The target was a DUF1330 domain-containing protein from Paenibacillus.

Target sequence: MYICFAEYCITPEHRQAYLAYSAQVARQGESAPTIYEGTDQPNVFVELWTAPTEAEAEVIKQERLSEQSPWHRIKEWVEGGEAKVHVWTFRPISSAIPE

Starting nanobody, numbered sequentially: QVQLQESGGGLVQAGGSLRLSCAASGRTFRSYIMGWYRQAPGKEREFVATIFSSGYAYYADSVKGRFTISRDNAKNTVYLQMNSLKPEDTAVYYCAATGLNPSQSRNVLGLNPDYWGQGTQVTVSS

Backbone model:
């Protein structure tokens, strides 16, 4: 499984708005990300999106960064704004290791 | 390479409903951002709705609340449910597919779709 990883820090005053909105938006899609919060980093959140191929993971990244994504609005609550929403794709390491 | 074929257009009275279908053949359409566009006589083609690979949807303001885009991945088919139709919705409706763009565009609607269907006519009488 490939992943698309989105990471950002939510300002403390917007935490509750973010949690409510992300829960609402997650219910609108066919596949929602799994969202985690840092254990030692309050208000640092990670979205984990999965895909079976690299191409599909890259499409998810393009969509997540899009102004038309309902997830794009989260930037309004991110410390440092849109520039601090970090989105990357990753390959599974066991599948990528030559034998 | 994907081929797109629309169906379900027709004549309907104002206030009525229609459901458009867009069947994709060829490659699995999960790698595409799917959308509906329309073109009324004498007007430029305009965006109607898009559905992301994850199933999240985005709508033009003129159709929000009345139209619903959806898809069935098993059938490689995208749907547009059109409710509360108005005469202004009269147009040829086109299905379109947009693949990965190597540019760093943050506006998916600014991307040119790679594939288009032939269109299906929707006519809403007053």
């Amino acid at each position: 499984m490939y992943i698309c990883f989105a990471e950002y820090c939510i300002t403390p005053e917007h935490r509750q708005a973010y949690l409510a909105y992300s829960a609402q938006v997650a219910r609108q899609g066919e596949s929602a990300p799994t969202i985690y919060e840092g254990t030692d980093q309050p208000n640092v959140f990670v979205e984990l999106w999965t895909a079976p191929t690299e191409a599909e993971a890259e499409v998810i990244k393009q969509e997540r960064l899009s102004e038309q994504s309902p997830w794009h609005r989260i930037k309004e609550w991110v410390e440092g704004g849109e520039a601090k929403v970090h989105v990357w794709t990753f390959r599974p390491i066991s599948s990528a290791i030559p034998e | 390479q994907v081929q797109l074929q629309e169906s379900g257009g027709g004549l309907v009275q104002a206030g009525g409903s229609l459901r458009l279908s867009c069947a994709a053949s060829g490659r699995t359409f999960r790698s595409y951002i799917m959308g509906w566009y329309r073109q009324a006589p004498g007007k430029e083609r305009e965006f109607v709705a898009t559905i992301f690979s994850s199933g999240y949807a985005y709508y033009a303001d003129s159709v929000k609340g009345r139209f619903t885009i959806s898809r069935d991945n098993a059938k490689n088919t995208v749907y547009l449910q059109m409710n509360s139709l108005k005469p202004e919705d009269t147009a040829v409706y086109y299905c379109a597919a947009t693949g990965l763009n190597p540019s760093q565009s943050r506006n998916v609607l600014g991307l040119n779709p790679d594939y288009w269907g032939q269109g299906t006519q929707v006519t809403v009488s007053s």

All structures and effects on binding described here were a model's predictions, and none was measured.

The first variant combined R30N, G55R, R106L and L109T. Binder R30 had formed a salt bridge with target E56, G55 had grazed target G29 and E30, R106 had shared a backbone hydrogen bond with target E67, and L109 had rested against target Q68. With these mutations, predicted affinity fell steeply. The binder could not be placed reliably, and the lost charge pair was only one possible cause.

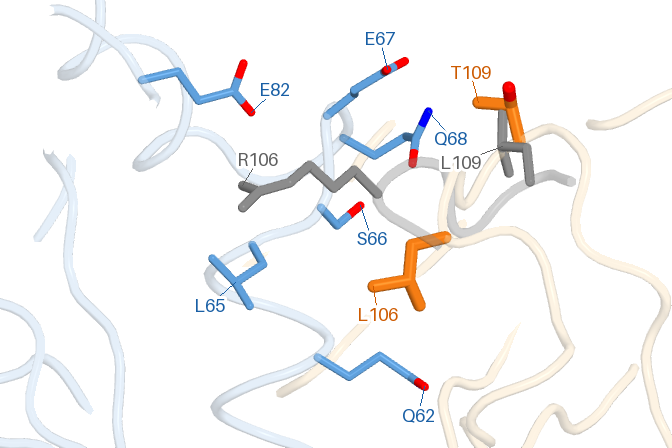
R106L and L109T are overlaid on the earlier pose near target E67 and Q68, with old side chains gray, new ones orange and target residues blue. Each close-up shows one of several predicted models, with close polar atoms joined by dashes; the description keeps to bonds found in a majority of the models.

Again from the start, S54N and R106G changed two residues whose backbones bonded to the target's, at E30 and S31 and at E67 respectively. In silico, the pair lowered affinity sharply. No dependable pose emerged. Backbone bonds can survive a side-chain change, but glycine may have loosened the CDR3 loop, or asparagine may have fitted poorly.

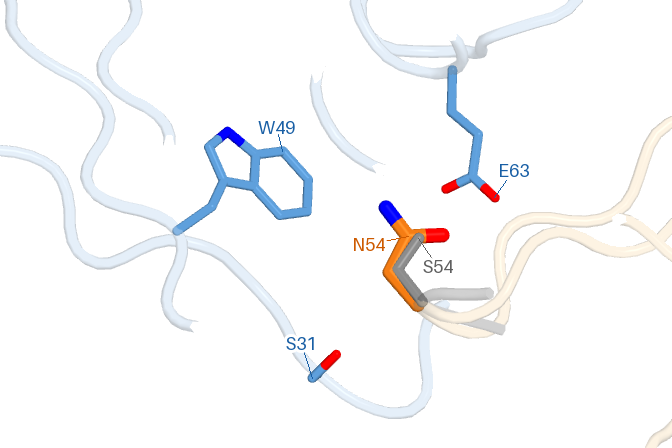
S54N is overlaid on the earlier pose beside target S31, W49 and E63.

N101K and V108H both lay in CDR3, where N101 had no steady partner and V108 touched target S66 and bonded through its backbone to target Q68. This variant was expected to bind far more weakly than the running best. Its placement was uncertain, though a larger, polar histidine might have disturbed valine's close approach.

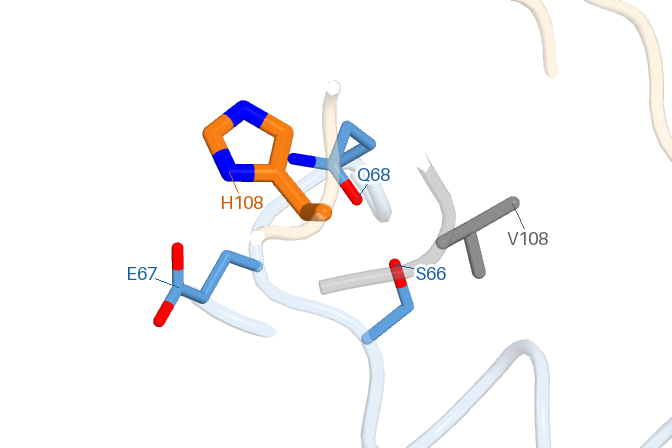
V108H is overlaid on the earlier pose beside target S66, E67 and Q68.

R106G and L109G stripped the side chains from residues that met target E67 and Q68. Modelled affinity dropped steeply, and no clear binding mode remained. Two glycines plausibly made CDR3 harder to order while also removing leucine's packing.

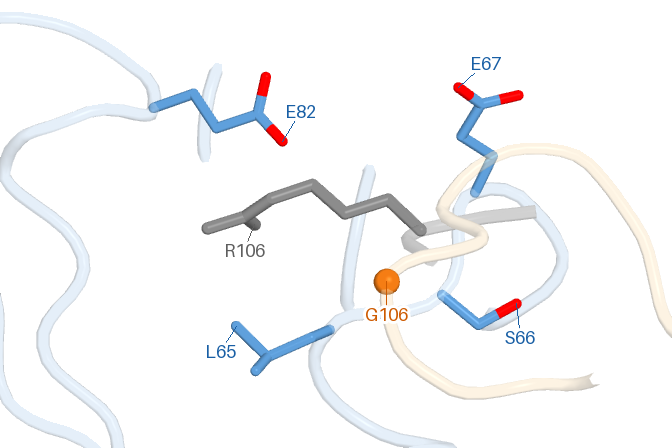
R106G is overlaid on the earlier pose near target L65, S66, E67 and E82.

Next came S31V, F52R, G99N and N107W. Binder F52 had lain against target E63, Q68 and S69, and N107 had hydrogen-bonded to that same Q68. Binder S31 had only brushed target E56 and V59, as G99 had target Q62. In silico, the set greatly reduced affinity. The pose was unresolved, but this patch may have needed a flat ring more than a complementary charge.

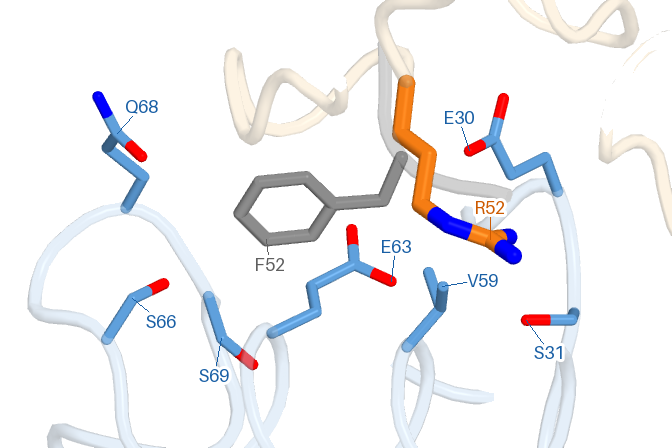
F52R is shown among target E63, S66, Q68 and S69.

R30Y, S31D, Y56R and N101P altered the binder's salt bridge to target E56, its light touch beside that bridge, a ring against target Q28 and P70, and an unengaged loop position. Much weaker binding was predicted than for the running best, still the starting design. No trustworthy pose was found. Removing a positive charge and adding a negative one near target E56 could have contributed.

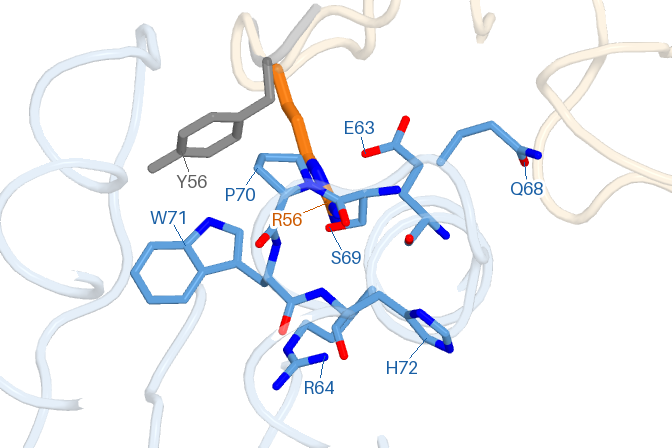
Y56R is overlaid on the earlier pose near target S69, P70 and W71.

S31L, S54R, N101S and R106I followed. Binder S31 had skimmed target E56 and V59, N101 had lacked a partner, and S54 and R106 had made their backbone bonds to target E30, S31 and E67. With these mutations, predicted affinity climbed steeply, and all four were carried forward.

Binder R54 kept its backbone bonds, added hydrogen bonds to target S31 and the T50 backbone, and lay against target W49 and I60. Arginine's long stem and polar tip probably suited this mixed surface. Binder L31 settled against target A55 and E56, S101 bonded through its backbone to target Q62, and I106 covered target Q62, E63 and S66, bonding to the last. Elsewhere, binder Y56 gained a bond to the target S31 backbone, while I33 left target E63. No single mutation could be credited.

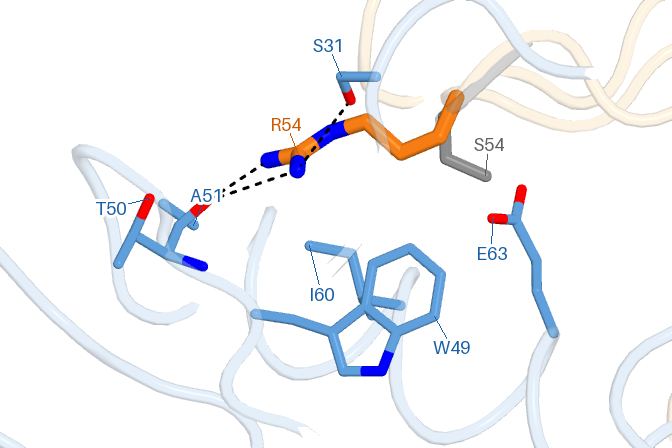
S54R is shown with target S31, W49, T50 and I60.

On this new background, F52N, S53I, L100I and I106V were tried. Binder F52, S53 and I106 had all contacted target E63, S53 through hydrogen bonds, while L100 had touched target V59 and Q62. In silico, affinity fell sharply. The complex could not be modelled reliably, but losing both a ring and a hydroxyl around one glutamate was a plausible cost.

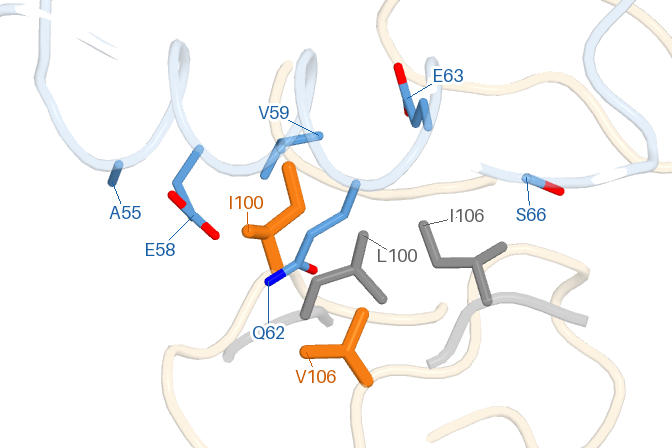
I106V and L100I are overlaid on the earlier pose near target V59, Q62, E63 and S66.

Y56W came with I106R, a return to the starting residue. The tyrosine had contacted target V25, Q28, G29, S31, W49, P70 and W71, and the isoleucine target Q62, E63 and S66. The variant was predicted to bind more strongly than the running best, and replaced it.

Binder W56 extended the packing to target A26 and A32 and hydrogen-bonded to the backbone of target V25 instead of S31. The larger ring probably filled this largely nonpolar patch better. Binder R106 may also have helped, touching target L65, regaining the E67 backbone bond and pairing with E82. Smaller shifts included binder I33 returning to target E63 and R54 losing bonds to target S31.

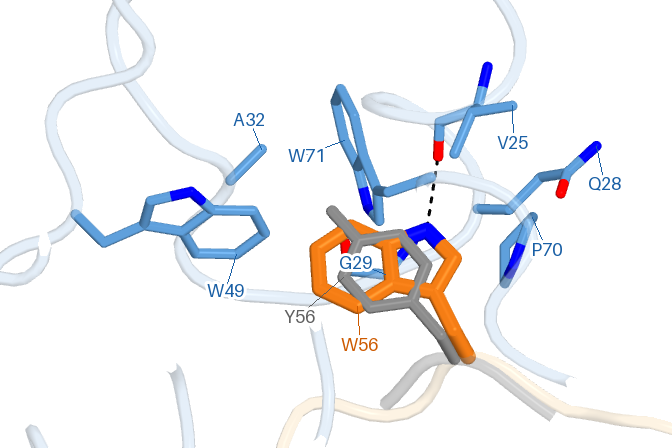
Y56W is shown among target V25, A32, W49, P70 and W71.

F52I and Y58T replaced two CDR2 rings that touched target Q68, with F52 also reaching target E63, S66 and S69. Where both were made, computed affinity plunged. No convincing pose remained, perhaps because short, branched side chains could not cover the same surface.

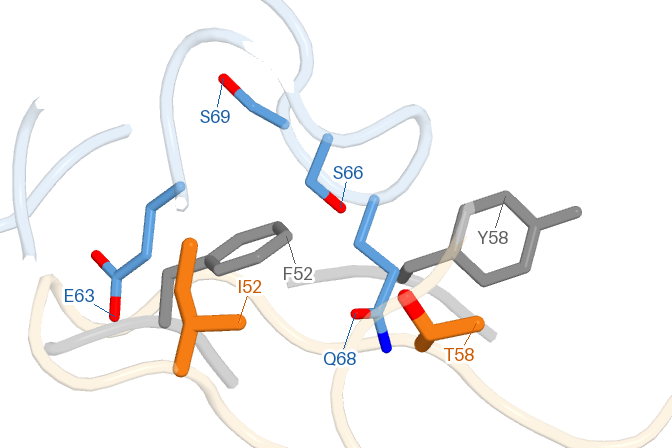
F52I and Y58T are shown with target E63, S66, Q68 and S69.

R30W, L31I, S53T and N107L came next. Binder R30 and L31 had leaned on the target helix around E56, while S53 and N107 had hydrogen-bonded to target E63 and Q68 respectively. In silico, these mutations cut affinity heavily. The geometry was uncertain, but leucine could not reproduce asparagine's side-chain hydrogen bonding, and branching near the backbone at binder positions 31 and 53 may have caused crowding.

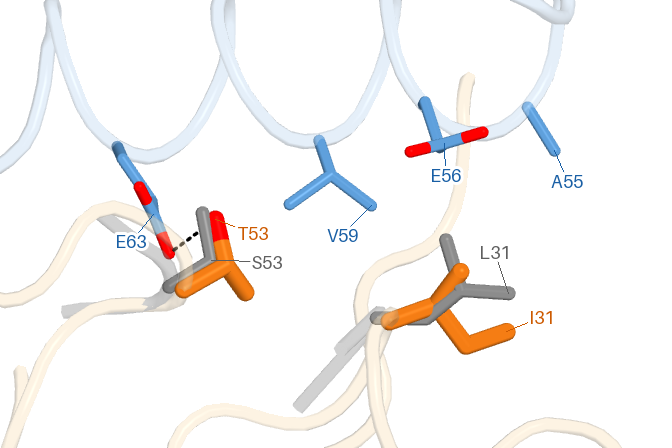
S53T and L31I are shown with target A55, E56, V59 and E63.

P102E and S103G changed a proline that grazed target E58 and Q62 and a serine with no steady contact. Stronger binding was predicted, and this variant became the running best. The contacts did not explain the gain, since binder E102 sat near the like charge of target E58 and G103 remained unengaged. A change in loop flexibility was one possibility.

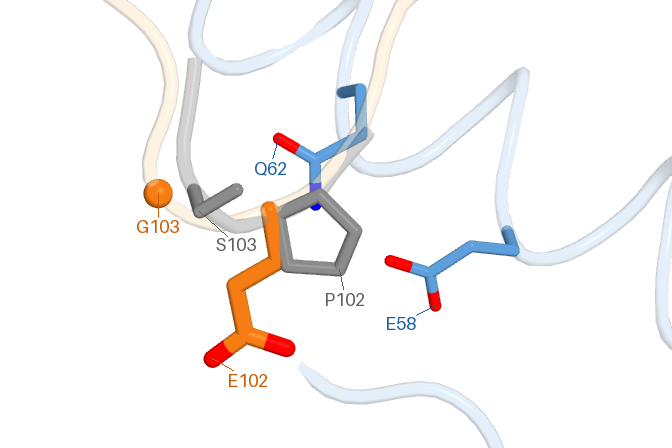
P102E and S103G are shown near target E58 and Q62.

Y58H and L109V shrank two side chains resting on target Q68. With this pair, modelled affinity fell a long way. Both replacements still touched that glutamine, and binder S105 gained contacts with target Q62, but binder R54 lost its hold on target S31 and T50. The smaller residues may have shifted how the whole binder sat.

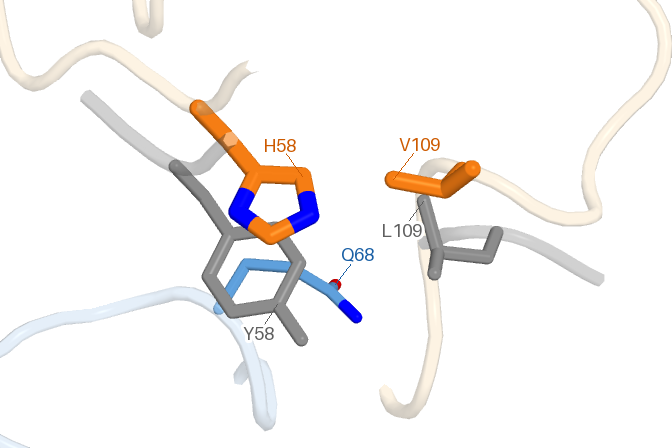
Y58H and L109V are shown beside target Q68.

R54G and S101R replaced an arginine engaging target E30, S31, T50 and I60 and a serine that now only brushed target Q62. In silico, the pair lowered affinity. Binder G54 made backbone bonds to target E30 and S31, and R101 made only slight contact with target Q62. Losing the long reach to target T50 and I60 was the likely cost.

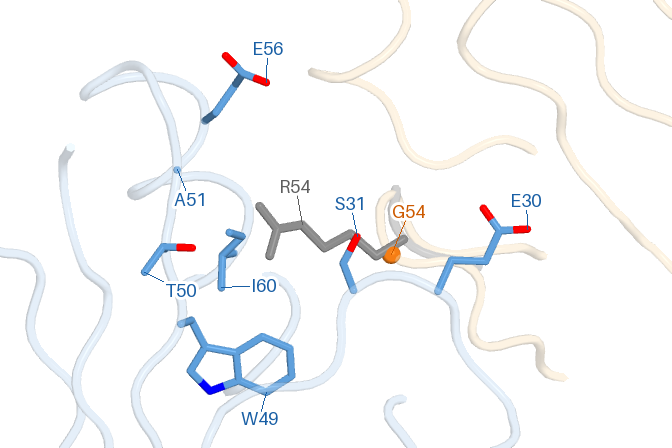
R54G is shown with target E30, S31, T50 and I60.

R54S and E102T changed that same arginine and the glutamate near target E58. This variant was expected to bind much more weakly than the running best. Binder T102 hydrogen-bonded to target E58 and Q62, but S54 turned to target E63, and W56 lost its bond to target V25. Relieving the charge repulsion apparently did not offset the rearranged CDR2 contacts.

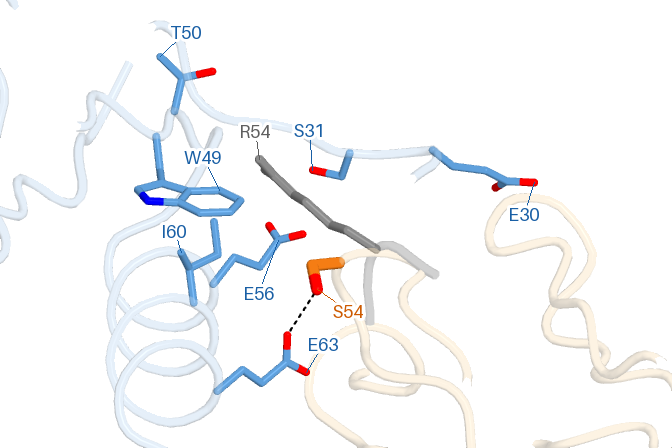
R54S is shown with target E30, S31, T50, I60 and E63.

F52Q and E102Q put amides in place of the ring against target E63, S66, Q68 and S69 and the acid near target E58. Predicted affinity dropped sharply, with no reliable pose. Ring loss was the likelier cause, since every variant lacking binder F52 fared badly, although none changed it alone.

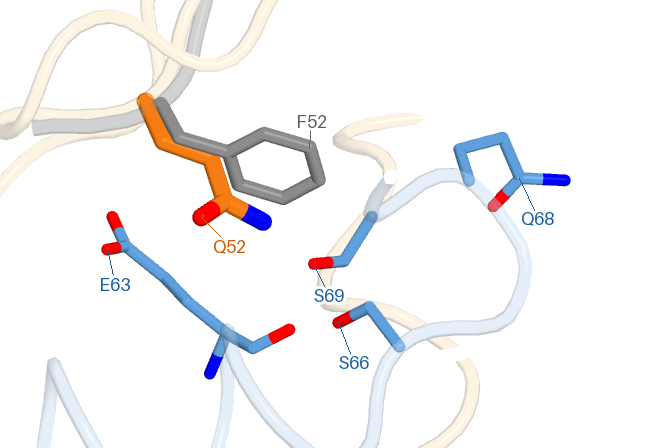
F52Q is overlaid on the earlier pose beside target E63, S66, Q68 and S69.

The best design overall carried S31L, S54R, Y56W, N101S, P102E and S103G, and was predicted to bind far more strongly than the start.

Final sequence: QVQLQESGGGLVQAGGSLRLSCAASGRTFRLYIMGWYRQAPGKEREFVATIFSRGWAYYADSVKGRFTISRDNAKNTVYLQMNSLKPEDTAVYYCAATGLSEGQSRNVLGLNPDYWGQGTQVTVSS

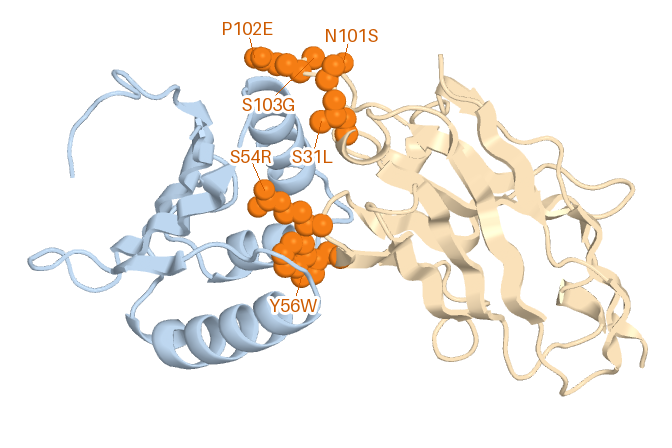
The final complex is shown with the target pale blue, the binder pale orange and side chains differing from the start as orange spheres.

The predictions favored an interface built around binder CDR2: phenylalanine at 52 against target E63 and Q68, serine at 53 bonding to target E63, arginine at 54 reaching target T50 and I60, and tryptophan at 56 among target V25, W49, P70 and W71. Leucine at binder position 31 suited the helix around target E56. Binder Y58, N107, V108 and L109 gathered around target Q68, with R106 bonding to the neighboring backbone, although isoleucine at 106 also appeared in an improved variant.

The predictions disfavored variants that removed the ring at binder position 52, shortened R54, enlarged S53, put glycine at 106 or 109, or disturbed the partners of target Q68. Because mutations always came in groups, each of these preferences remained an inference.